# Fitting a minibinder to the enamine deaminase RidA

A phenylalanine sits in an acidic loop of RidA, beside a helix that presents leucines, glutamates and an asparagine. An 85-residue minibinder is modelled with three strands against this surface. All structures and outcomes here come from computation, not measurement.

Target sequence: MKTISIPNASSPAGHYSPAKVSGGLIFVSGILPIDPFDGTKSSDKDFAMQAELVLSTLELILNEAGSDLSKLLKVTVYVTNINDWDEFNRIYAAKLGAHKPARTVVPVKELHFGLKLELDAIAKE

Starting binder: SLDDNEYSAYQDKDGYLVLRVRNKKGKEKEVKLKKYDLPVPVIKYARAKLLEDGKHAKVTLMIITKDGYVFVKKIKVLAEELNVN

Each mutant is made from the running best, initially the starting binder, and compared with it. Replacements always refer to the binder.

## 1. K44F/M62R/F71Y

The binder's Lys44 forms salt bridges with the target's Asp35 and Asp38 and lies against Phe37. Met62 rests on target Phe37, Ser56 and Leu60, while Phe71 grazes Glu52 and Ser56. Together, the replacements are expected to hurt greatly. No reliable pose emerges. Lost salt bridges and a charge in a nonpolar patch are both plausible causes.

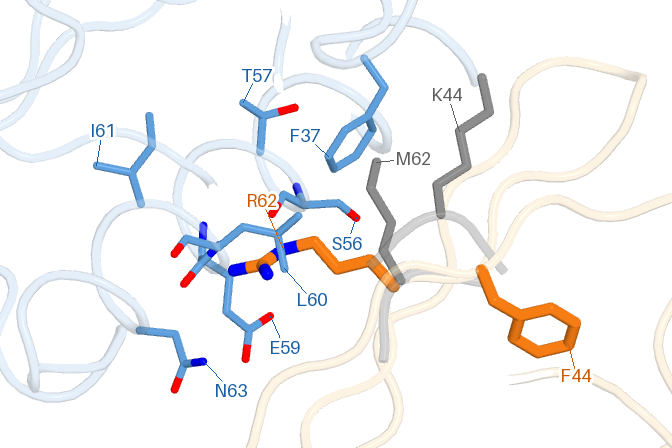
K44F and M62R overlaid on the earlier pose near target Phe37, Ser56 and Leu60, with old side chains gray, new ones orange and target residues blue. In every panel, a dashed line is a polar contact in that particular model; the text goes by what most predictions agree on, which may be fewer bonds.

## 2. K44M

Only Lys44, partner of the two target aspartates, changes here. This is expected to hurt severely, leaving the binder's placement uncertain. Methionine has a similar shape but no charge, which suggests that the salt bridges anchor the binder.

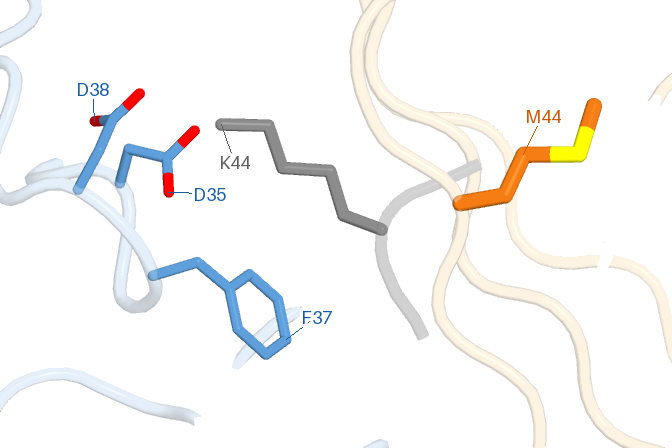
K44M overlaid on the earlier pose beside target Asp35, Phe37 and Asp38.

## 3. V72H/K74Y

Val72 sits against the target's Ser56 and Glu59, and Lys74 pairs with Glu59. The mutant is expected to hurt binding badly and has no dependable pose. Crowding by histidine or loss of the charge pair could be responsible.

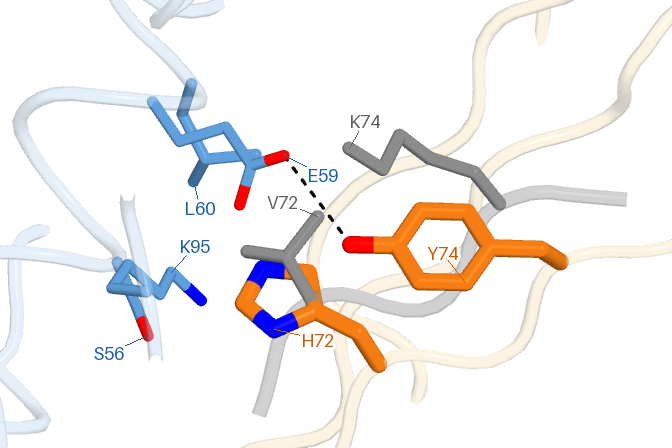
V72H and K74Y near target Ser56, Glu59, Leu60 and Lys95.

## 4. Y69R

Tyr69, on strand 6, leans on the target's Met49. Arginine is expected to help. It forms a salt bridge with target Glu52, which apparently outweighs losing the Met49 contact, Lys44's packing on Asp35 and Val70's backbone hydrogen bond to Ser56. This mutant becomes the running best.

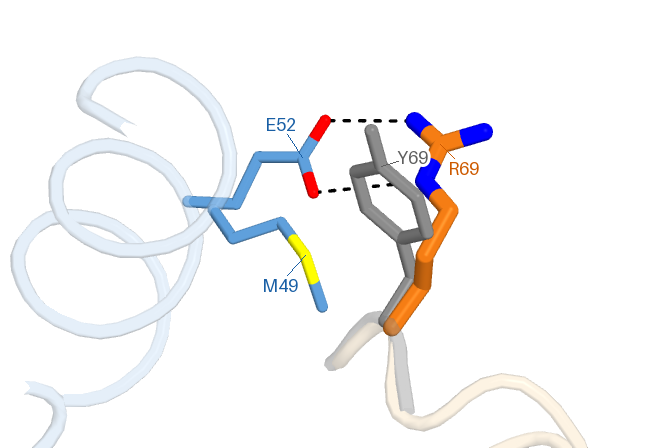
Y69R beside target Met49 and Glu52.

## 5. R47K/I64R/V72Q

Arg47 pairs with the target's Glu64, Ile64 brushes Asp35, and Val72 contacts Ser56 and Glu59. This combination is expected to hurt a great deal. With three changes and no trustworthy pose, the cause cannot be singled out.

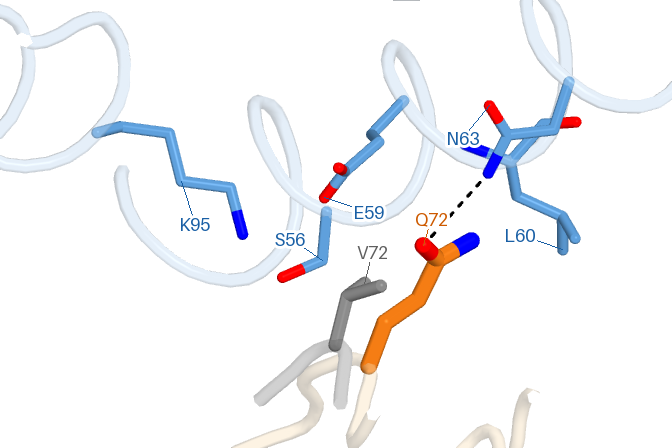
V72Q among target Ser56, Glu59, Leu60, Asn63 and Lys95.

## 6. K44R/Y45L

Lys44 bridges the target's aspartates. Its neighbor Tyr45 lies against target Ile6, Phe37, Leu60 and Glu64 and hydrogen-bonds to Asn63 and Glu64. Replacing both is expected to hurt sharply, and no clear pose is found. Arginine keeps the charge, so its shape or the missing tyrosine may be at fault.

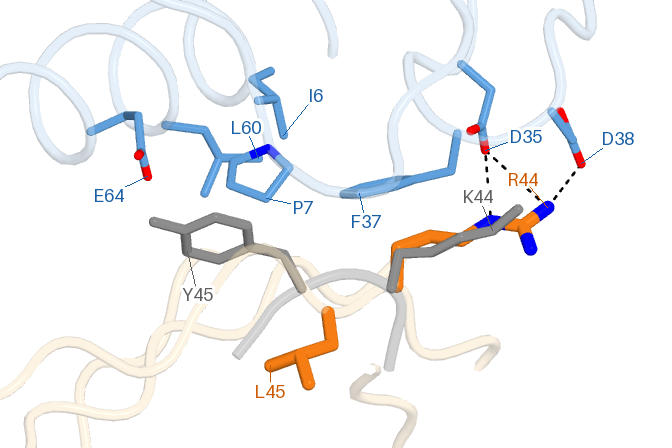
K44R and Y45L with target Ile6, Asp35, Phe37, Asp38, Leu60 and Glu64.

## 7. K44Y/Y45M

The same two residues, which both touch the target's Phe37, now become tyrosine and methionine. Again the changes are expected to hurt heavily, and the pose is unresolved. Neither side chain offers the aspartates a positive charge, and methionine lacks the hydroxyl of Tyr45.

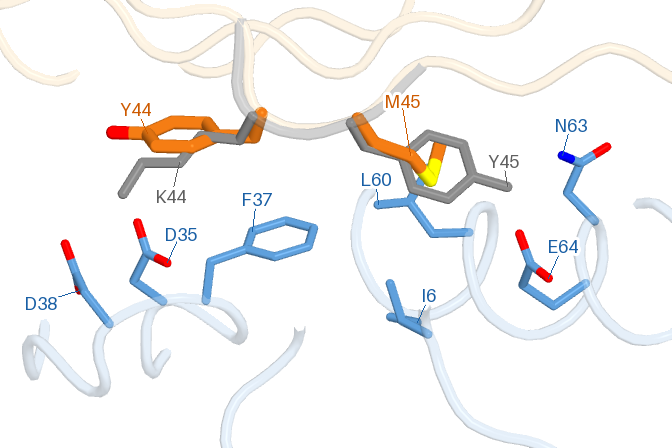
K44Y and Y45M overlaid on the earlier pose near target Asp35, Phe37, Asp38, Asn63 and Glu64.

## 8. K44E/R69M

Lys44 and Arg69 form salt bridges, the first with target Asp35 and Asp38, the second with Glu52. These replacements are expected to hurt greatly. Glu44 still touches Phe37 but brings negative charge close to both aspartates, probably repelling them. Met69 finds no lasting partner, and Met62 leaves Ser56.

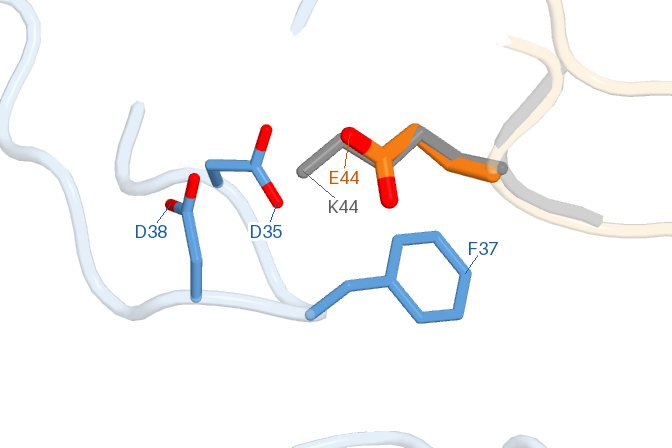
K44E beside target Asp35, Phe37 and Asp38.

## 9. Y45L/R47S/M62F

Tyr45 and Arg47 both engage the target's Glu64, and Met62 covers Ser56 and Leu60. The mutant is expected to hurt, though less drastically. Leu45 contacts target Pro7, Phe37 and Leu60 without hydrogen bonds, and Ser47 loses the salt bridge. Phe62 adds Phe37 and Leu53, but the extra packing seemingly cannot repay the lost polar contacts.

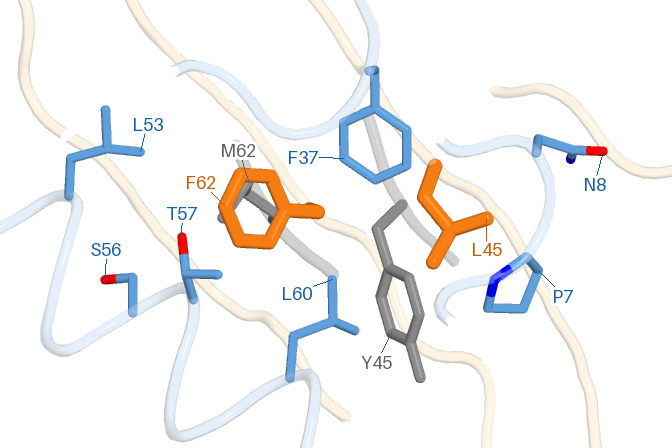
Y45L and M62F near target Pro7, Phe37, Leu53, Ser56 and Leu60.

## 10. R47P/K58N

Arg47 pairs with the target's Glu64, while Lys58 hydrogen-bonds to Asn63. Changing both is expected to hurt severely. Neither new residue holds a contact, and the binder's Tyr45 and Thr60 lose interactions with Asn63. Proline lacks a backbone NH and may also distort strand 4.

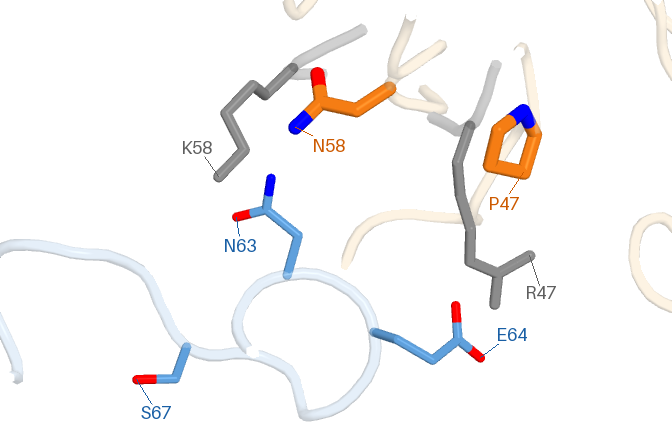
R47P and K58N near target Asn63, Glu64 and Ser67.

## 11. K34A/L38K/K49F

Lys34 and Leu38 make no persistent target contact, whereas Lys49 rests on the target's Asn63. The three replacements are expected to help, and all are carried forward. Phe49 stays on Asn63, Ala34 and Lys38 remain unengaged, and Arg47 gains contact with target Pro7. The ring may offer a better packing surface, but its contribution is not isolated.

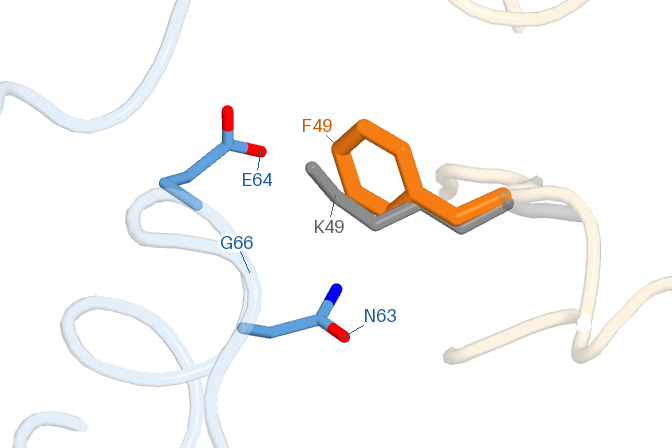
K49F beside target Asn63, Glu64 and Gly66.

## 12. V72S

Val72, on strand 6, meets the target's Ser56 and Glu59. Serine is expected to hurt substantially. It hydrogen-bonds to Ser56, Glu59 and Lys95, but packing on Glu59 disappears, as does Arg47's contact with Pro7. Exposed hydrogen bonds compete with water, and valine favors strands, so a compact nonpolar residue probably suits this position better.

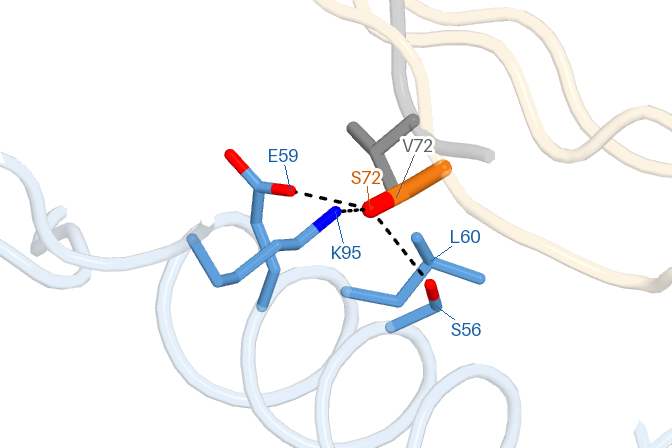
V72S with target Ser56, Glu59, Leu60 and Lys95.

## 13. D67E

Asp67, in a binder loop, only skims the target's Met49. Glutamate is expected to make little difference. It keeps the same charge and marginal contact, and the running best is unchanged.

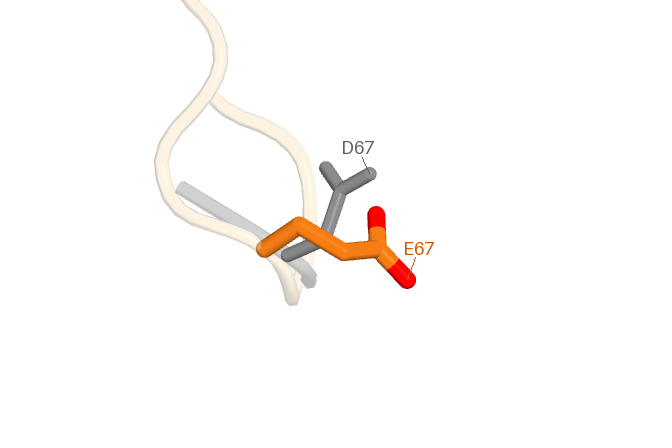
D67E, with no target residue close enough to be drawn.

## 14. P41K/K73E

Neither Pro41 on strand 4 nor Lys73 on strand 6 steadily touches the target. This pair is expected to help and joins the running best. The new residues also make no stable contact. Elsewhere, Phe49 gains packing on target Glu64 and Arg69 on Glu52, while Val70 leaves Leu53. The benefit seems indirect, perhaps from removing a proline from a strand.

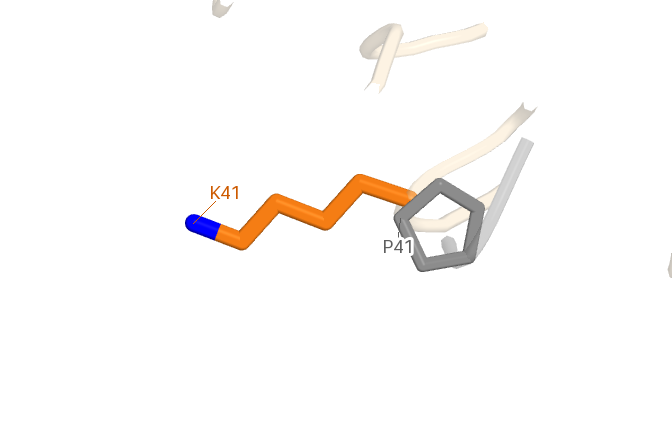
P41K, with no target residue within drawing range.

## 15. R47Q/M62W/R69M

Arg47 contacts the target's Pro7 and Glu64, and Met62 lies on Phe37, Ser56 and Leu60. Arg69 now bridges Asp46 and Glu52 and touches Met49. The mutant is expected to hurt badly. Trp62 additionally reaches Pro36, Leu53 and Thr57, but Gln47 hardly meets its partners and Met69 keeps only Met49. Lost salt bridges likely matter, though tryptophan may also be too bulky.

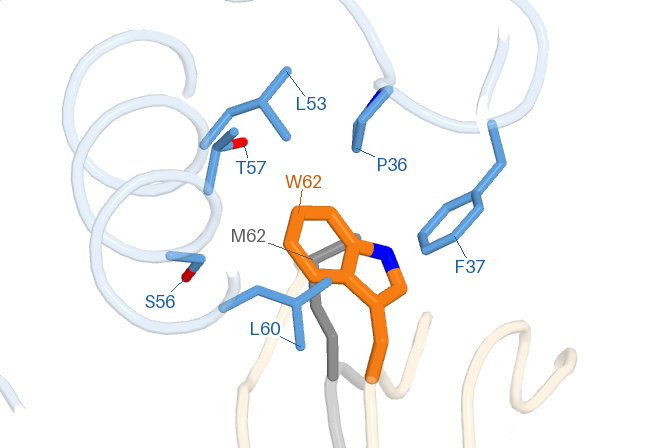
M62W among target Pro36, Phe37, Leu53, Ser56, Thr57 and Leu60.

## 16. K44N/F49R

Lys44 holds the target's two aspartates, and Phe49 covers Asn63 and Glu64. These replacements are expected to hurt greatly. Asn44 retains only Phe37, Arg49 shifts to Gly66, and Arg69 loses packing on Glu52. As with K44M, the missing charge at position 44 is a likely cause.

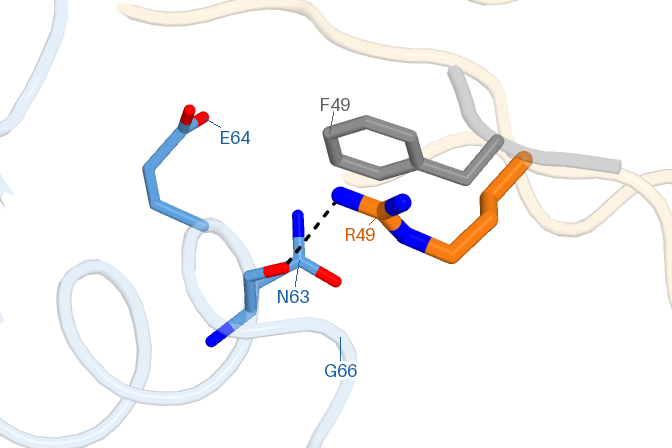
F49R near target Asn63, Glu64 and Gly66.

## What RidA wants from a binder

The best design is mutant 14, carrying K34A/L38K/P41K/K49F/Y69R/K73E. It is predicted to bind far better than the starting binder, with a confidently modelled interface.

Final binder: SLDDNEYSAYQDKDGYLVLRVRNKKGKEKEVKLAKYDKPVKVIKYARAFLLEDGKHAKVTLMIITKDGRVFVEKIKVLAEELNVN

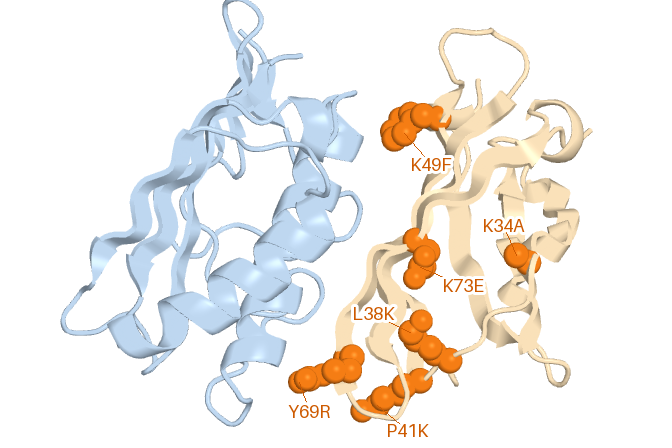
The final complex, with the target pale blue, the binder pale orange and side chains that differ from the start as orange spheres.

The predictions favor a nonpolar center ringed by positive charges. The best evidence supports the binder's Lys44, facing target Asp35 and Asp38, and Arg69, facing Asp46 and Glu52. Arg47 and Lys74 pair with target Glu64 and Glu59, although neither is tested alone.

In the center, the models favor Tyr45 for combined packing and hydrogen bonding, Met62 over target Phe37 and Leu60, and a compact nonpolar Val72 against the helix. Phe49 and Thr60 cover target Asn63, and Val70 adds a backbone hydrogen bond to Glu52.

The predictions argue against neutralizing or reversing the charge at binder position 44, putting serine at 72, and giving up salt bridges while enlarging the side chain at 62.